An isoleucine on a surface loop is the landmark of this site on a MaoC-family acyl dehydratase. A tyrosine and a glycine follow it, and nearby lies an acidic patch built around a threonine. The binder is a helical miniprotein of 68 residues. All structures and binding effects described here come from computation, with no experimental measurement behind them.

Target sequence: MTTYFEDRSEGDTDRFGSYHVTEAEIVEFATTYDPQWFHTDPVRAESASIYGRLIASGWHTAAMTMRMLVDHRLRDAKALGALGVDDLRWPNPVFPGETLSVETEVVETRRSEGAPERGIVRTDVRTVDDTDETKLEMTPIVLYASREA

Starting binder: NYVEFTPEEQEIIRKRMVKYIEHLEERKKNGKEITEKLKEKFFWIYRLVARFSPEEAEYYLKAFEALQ

The binder's N-terminal loop and first two helices meet the target's S47–R53 segment and its D129–E133 patch. Each mutant is made from the baseline, the best design so far, and compared with it.

## Mutant 1: F5L and K32M

Binder F5, in the N-terminal loop, grazes target A48, S49 and I50, while binder K32, between the first two helices, forms a salt bridge with target D132. Predicted binding is greatly reduced, and no reliable pose emerges. Losing the ring, the charge or both could be responsible.

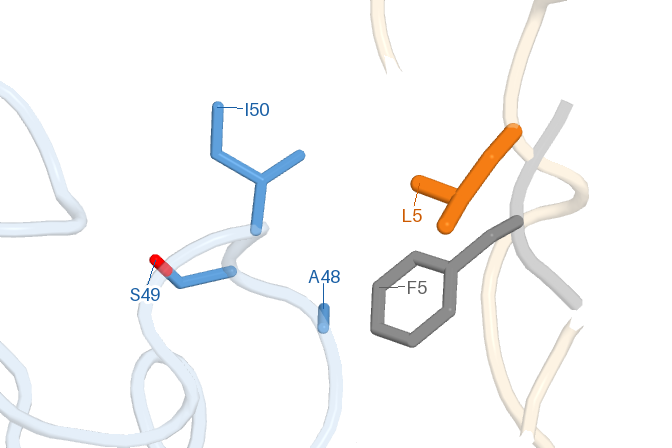
F5L beside target A48, S49 and I50, with the old side chain in gray, the new one in orange and target residues in blue. Dashes in these pictures mark polar contacts in a single prediction; the description keeps to bonds found in a majority of the models.

## Mutant 2: Y2L and W44G

Binder Y2 rests against target S47, and W44, on helix 2, against target R53. Predicted binding is essentially unchanged. Leucine still packs on S47, glycine makes no lasting contact, and binder K37 stops packing on target D130. The large tryptophan apparently contributes little.

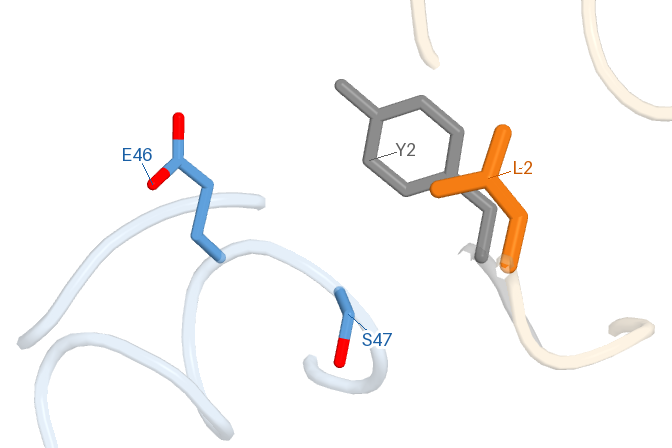
Y2L near target E46 and S47.

## Mutant 3: F5M and K19E

Binder F5 sits at the edge of target A48–I50, and K19, on helix 1, brushes target P91 and N92. The mutant comes out far behind in the prediction, without a dependable placement. Flexible methionine may be a poor substitute for a ring, or the charge reversal may be unwelcome on an acidic surface.

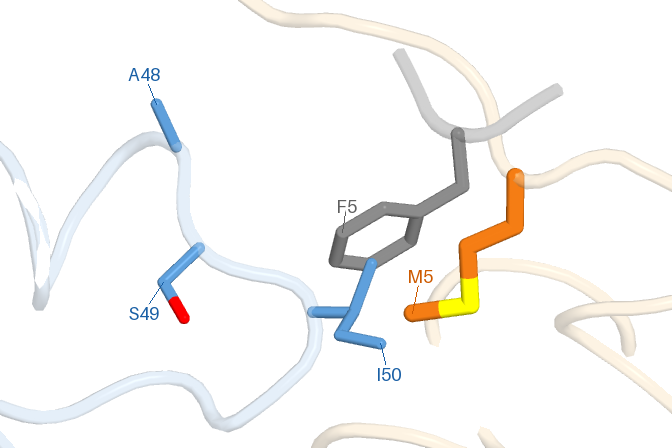
F5M near target A48, S49 and I50.

## Mutant 4: Y2H and E9A

Binder Y2 packs on target S47, and E9, on helix 1, on target I50. The prediction puts this mutant about level with the baseline. Both new side chains only skim their partners, which suggests that neither original contact is essential.

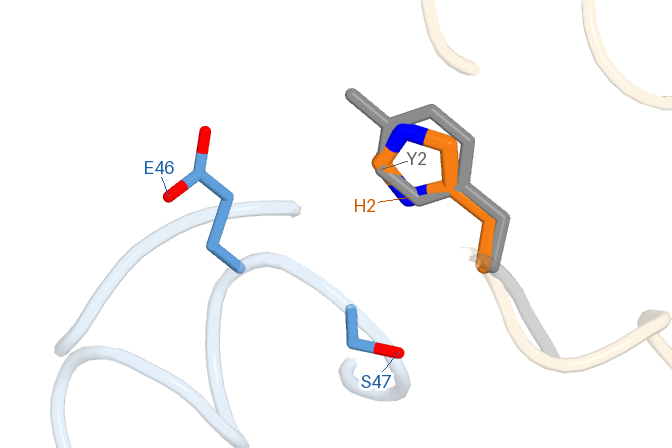
Y2H with target E46 and S47.

## Mutant 5: K41E and L48N

Both positions lie on helix 2. Binder K41 forms salt bridges with target E98, D129 and E133 and a hydrogen bond with T131, though target K135 is also close. Binder L48 lies against target Y51 and G52. The pair is predicted to destabilize the complex severely, leaving no credible pose. Glutamate would face like charges, and asparagine would make a nonpolar contact polar, so either could explain it.

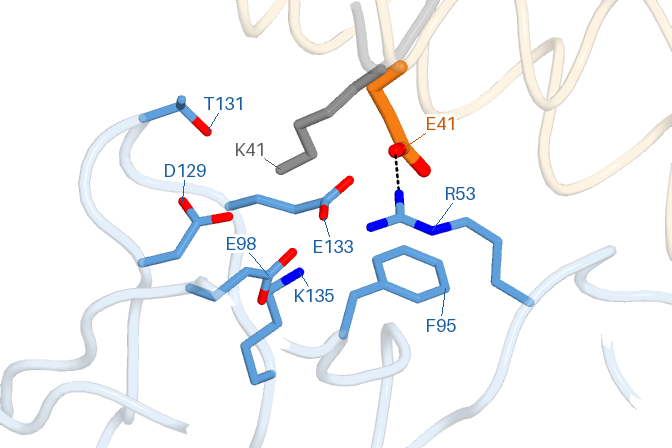
K41E among target R53, F95, E98, D129, T131, E133 and K135.

## Mutant 6: E9Y and L48Y

Binder E9 contacts target I50, and binder L48 covers target Y51 and G52. This mutant is predicted to bind far worse, and its position on the target is uncertain. A tyrosine may be too bulky at one or both sites.

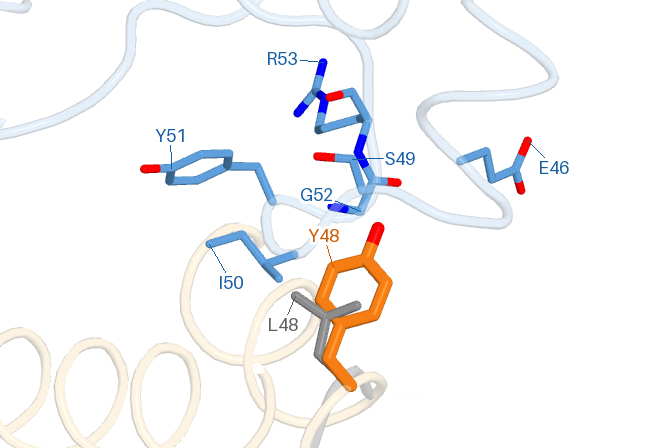
L48Y, laid onto the earlier design's pose, with target E46, S49, I50, Y51, G52 and R53.

## Mutant 7: H23F and W44H

Binder H23, on helix 1, hydrogen-bonds to the backbone of target T131, while W44 leans on target R53. Predicted binding is greatly improved, and the mutant becomes the baseline.

F23 packs against target D132 and E133. H44 hydrogen-bonds to the backbone of target Y51 and packs on G52 and R53. The gain comes despite the loss of salt bridges from binder R27 to target D132 and from binder K41 to target E98. The smaller histidine probably fits closer to the loop, while phenylalanine offers a broad packing face, but their shares cannot be separated.

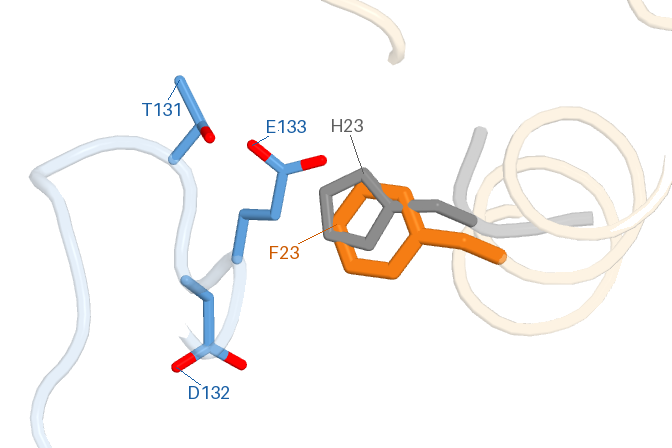
H23F beside target T131, D132 and E133.

## Mutant 8: Y2A and F5A

In the new baseline, binder F5 packs on target I50, and Y2 still lies on target S47. Trimming both to alanine greatly reduces predicted binding. A2 hardly reaches S47, and A5 has no steady partner. Binder L48 also loses target G52, and binder R51 its hydrogen bond to the backbone of target S47. Since position 2 has tolerated other changes, the missing F5 ring is the likelier cause.

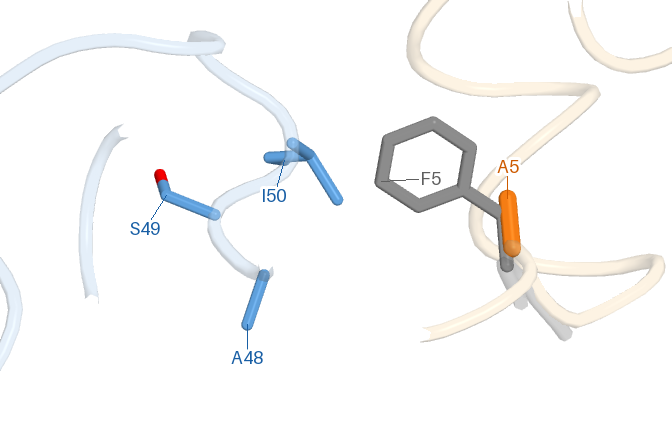
F5A near target A48, S49 and I50.

## Mutant 9: K19D and K41R

Binder K19 now donates a hydrogen bond to the backbone of target P91, and K41 pairs with target D129 and E133 while bonding to T131. The mutant falls far behind in the prediction. Aspartate cannot donate that bond and loses contact. Arginine keeps the lysine's partners and adds a salt bridge with target E98. Suspicion therefore falls on K19D, although a poorer fit of arginine remains possible.

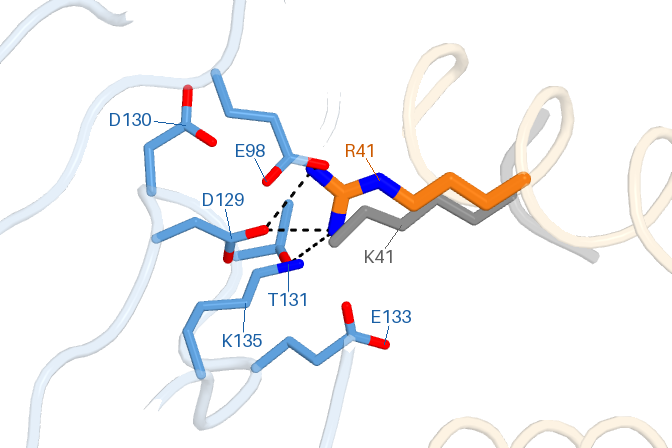
K41R among target E98, D129, D130, T131, E133 and K135.

## Mutant 10: F5Y and I13A

Binder F5 and I13, the latter on helix 1, both press on target I50. Together the mutations are predicted to destabilize the complex greatly, and no trustworthy pose is found. An added hydroxyl and a shortened side chain could each spoil the nonpolar enclosure of I50.

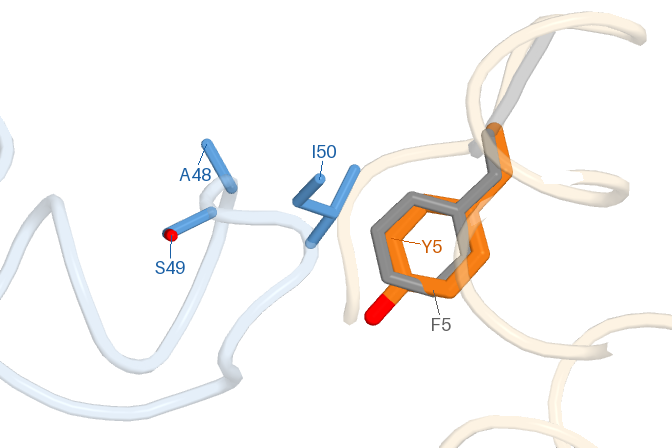
F5Y, laid onto the earlier design's pose, near target A48, S49 and I50.

## Mutant 11: L38Q and R51Q

On helix 2, binder L38 packs on target T131, and binder R51 hydrogen-bonds to the backbone of target S47. Predicted binding drops sharply, with no well-defined complex. Glutamine is more polar than leucine and shorter than arginine, so it may weaken either end of the interface.

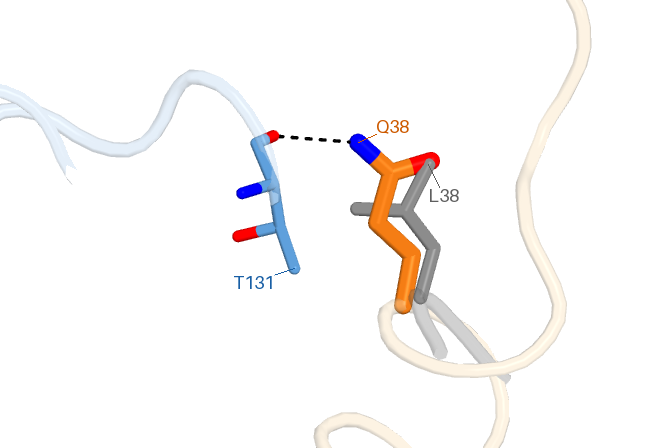
L38Q next to target T131.

## Mutant 12: E9R and L48M

Binder E9 borders target I50, and L48 sits over target Y51 and G52. The mutant is predicted to bind much worse and cannot be placed reliably. Methionine preserves nonpolar character, so the cause may be its different shape or the long, positive arginine at position 9.

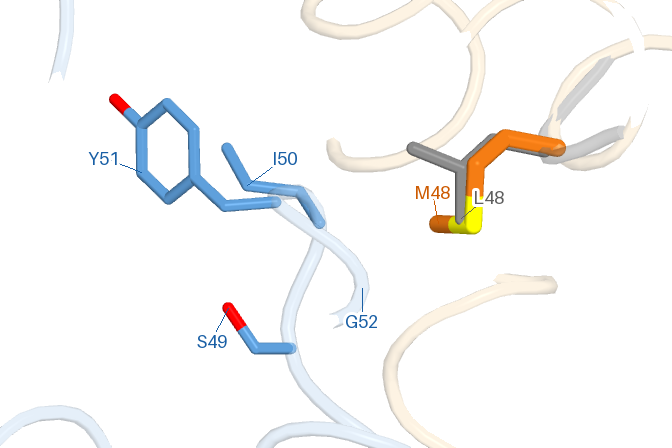
L48M, laid onto the earlier design's pose, with target S49, I50, Y51 and G52.

## Mutant 13: E9I and R51Q

Binder E9 touches target I50, while binder R51 reaches the backbone of target S47. Here predicted binding is heavily reduced, again without a convincing pose. R51Q is shared with mutant 11, which hints that the arginine matters, though branched isoleucine might also fit poorly at position 9.

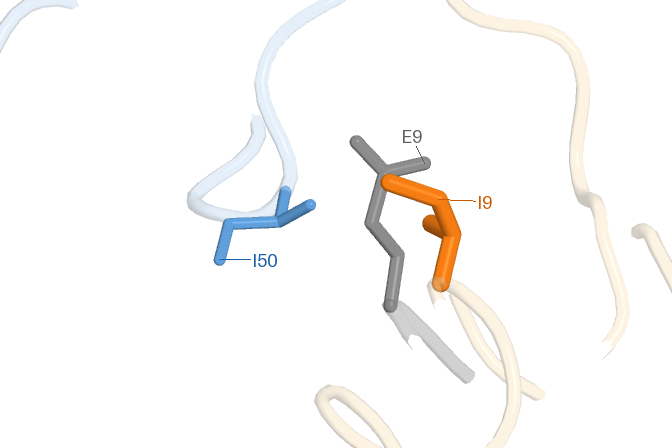
E9I beside target I50.

## Mutant 14: I12M and F64L

Binder I12, on helix 1, packs on target I50, whereas F64, on helix 3, has no steady contact with the target. This mutant comes out ahead in the prediction and is carried forward. M12 still packs on I50, and L64 stays out of the interface. Methionine may mold better to I50, or leucine may help the binder's own packing; the contacts do not settle it.

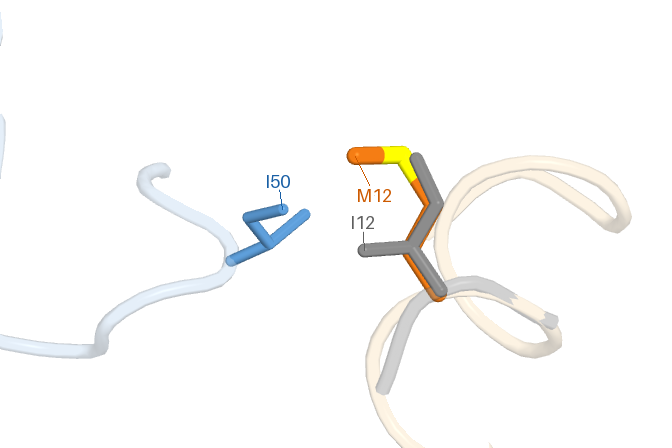
I12M beside target I50.

## Mutant 15: Y20F and R27K

On helix 1, binder Y20 lightly touches target E133, and R27, in this baseline, again forms a salt bridge with target D132. The mutations are predicted to stabilize the complex, and both are kept. F20 remains at the fringe of E133, while K27 hydrogen-bonds to the backbone of target T131 in place of the salt bridge. The shorter lysine may suit this loop, but removing the tyrosine hydroxyl could also contribute.

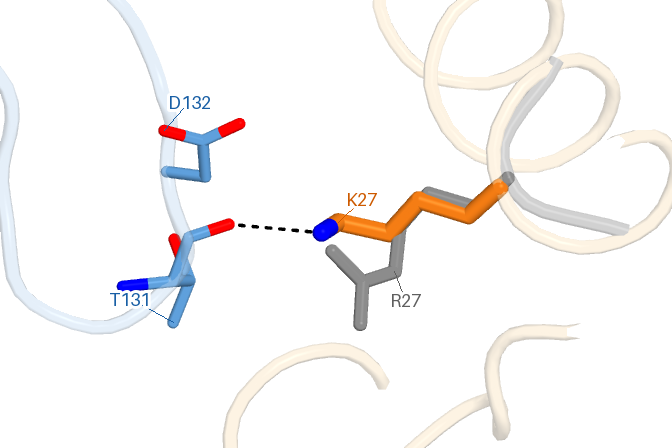
R27K with target T131 and D132.

## Mutant 16: L38K and H44Y

Binder L38 rests on target T131, and H44 bonds to the backbone of target Y51 while packing on G52 and R53. The prediction places the mutant far behind. K38 still packs on T131, but Y44 retains only R53, as tryptophan did. Binder K27 shifts from the T131 backbone to a salt bridge with target D132, and binder N1 gains a backbone hydrogen bond to target S47. These gains apparently cannot offset the loss of histidine's close fit or the added charge at position 38.

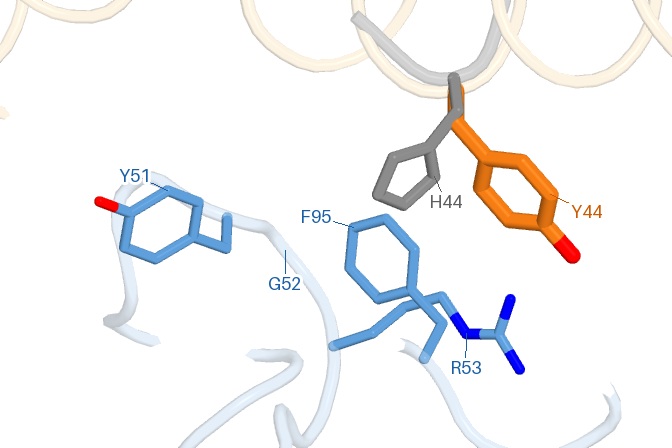
H44Y with target Y51, G52, R53 and F95.

## Mutant 17: F5L and K41M

Binder F5 packs on target I50, and K41 engages target D129, T131 and E133. Predicted binding is far weaker, and the pose is unresolved. Methionine resembles lysine in length but cannot form salt bridges. However, F5L also appeared in mutant 1, so the lost charge need not be the whole explanation.

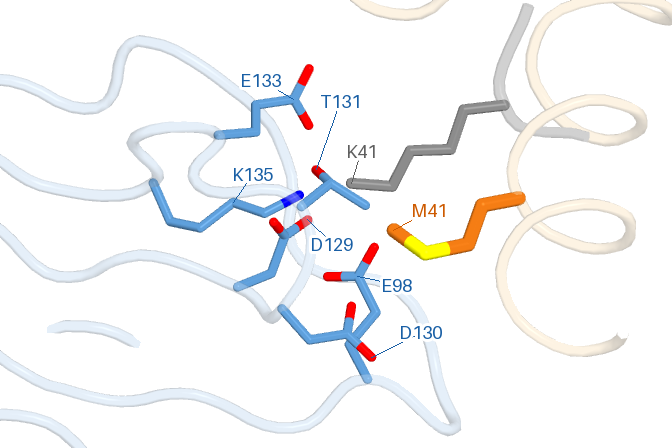
K41M among target E98, D129, D130, T131, E133 and K135.

## Mutant 18: M12L and F23Y

Binder M12 contacts target I50, and F23 lies against target D132 and E133. These modest changes are predicted to make binding much worse. L12 keeps the I50 contact, but Y23 trades the packing for a hydrogen bond to the backbone of target T131, like the original histidine. This suggests that packing is worth more here than that bond, though leucine may share the responsibility.

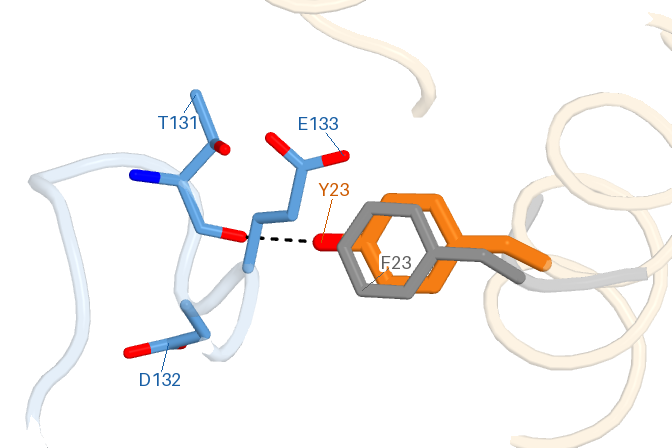
F23Y beside target T131, D132 and E133.

## Mutant 19: Y2H and K41Q

Binder Y2 lies on target S47, and K41 bridges to target D129 and E133 and bonds to T131. The pair is predicted to destabilize the complex strongly. H2 just brushes S47, and Q41 makes only faint contact with target E98, D129 and T131. Because Y2H was tolerated in mutant 4, albeit on an earlier baseline, losing the lysine's charge is the probable cause.

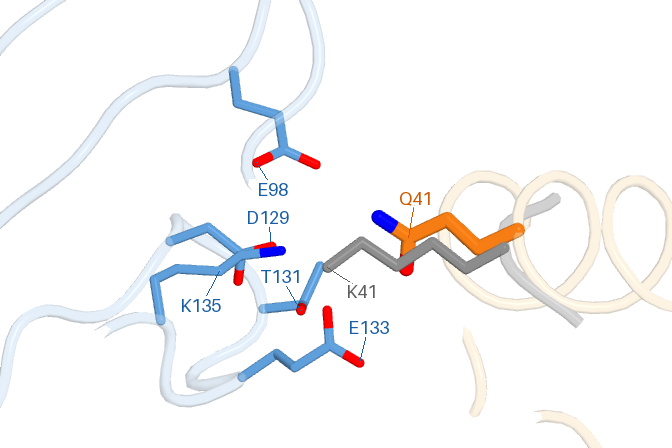
K41Q among target E98, D129, T131, E133 and K135.

## What this target wants

The best design overall is mutant 15, carrying I12M, Y20F, H23F, R27K, W44H and F64L. It is predicted to bind far better than the starting binder, with a confidently modelled interface.

Final binder: NYVEFTPEEQEMIRKRMVKFIEFLEEKKKNGKEITEKLKEKFFHIYRLVARFSPEEAEYYLKALEALQ

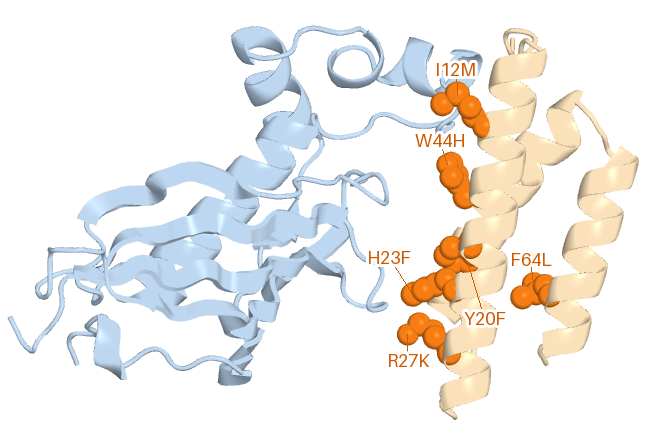
The final complex, with the target in pale blue, the binder in pale orange and side chains that differ from the start as orange spheres.

Mutations were always paired, so preferences at single positions are inferences. Around target I50, the predictions favor a nonpolar enclosure of binder F5, M12 and I13. Along the same segment they favor compact histidine at binder position 44, leucine at 48 and arginine at 51. Binder H44, R16, R51 and V3 all hydrogen-bond to this segment's backbone, although V3 and R16 were never varied.

At the acidic patch, the predictions favor lysine at binder position 41 and phenylalanine at 23, supported by L38, by K27 bonding to the target T131 backbone and by the untested K37 pairing with target D130. Binder K19 adds a bond to the backbone of target P91.

Binder position 2 accepts leucine or histidine, and position 9 accepts alanine, at least in the starting design. The predictions argue against replacing F5 or L48, removing the positive charge at 19, 41 or 51, and putting tyrosine at 23 or 44. An extra salt bridge is no guarantee of better predicted binding: the favored designs combine close packing with hydrogen bonds to the target's backbone.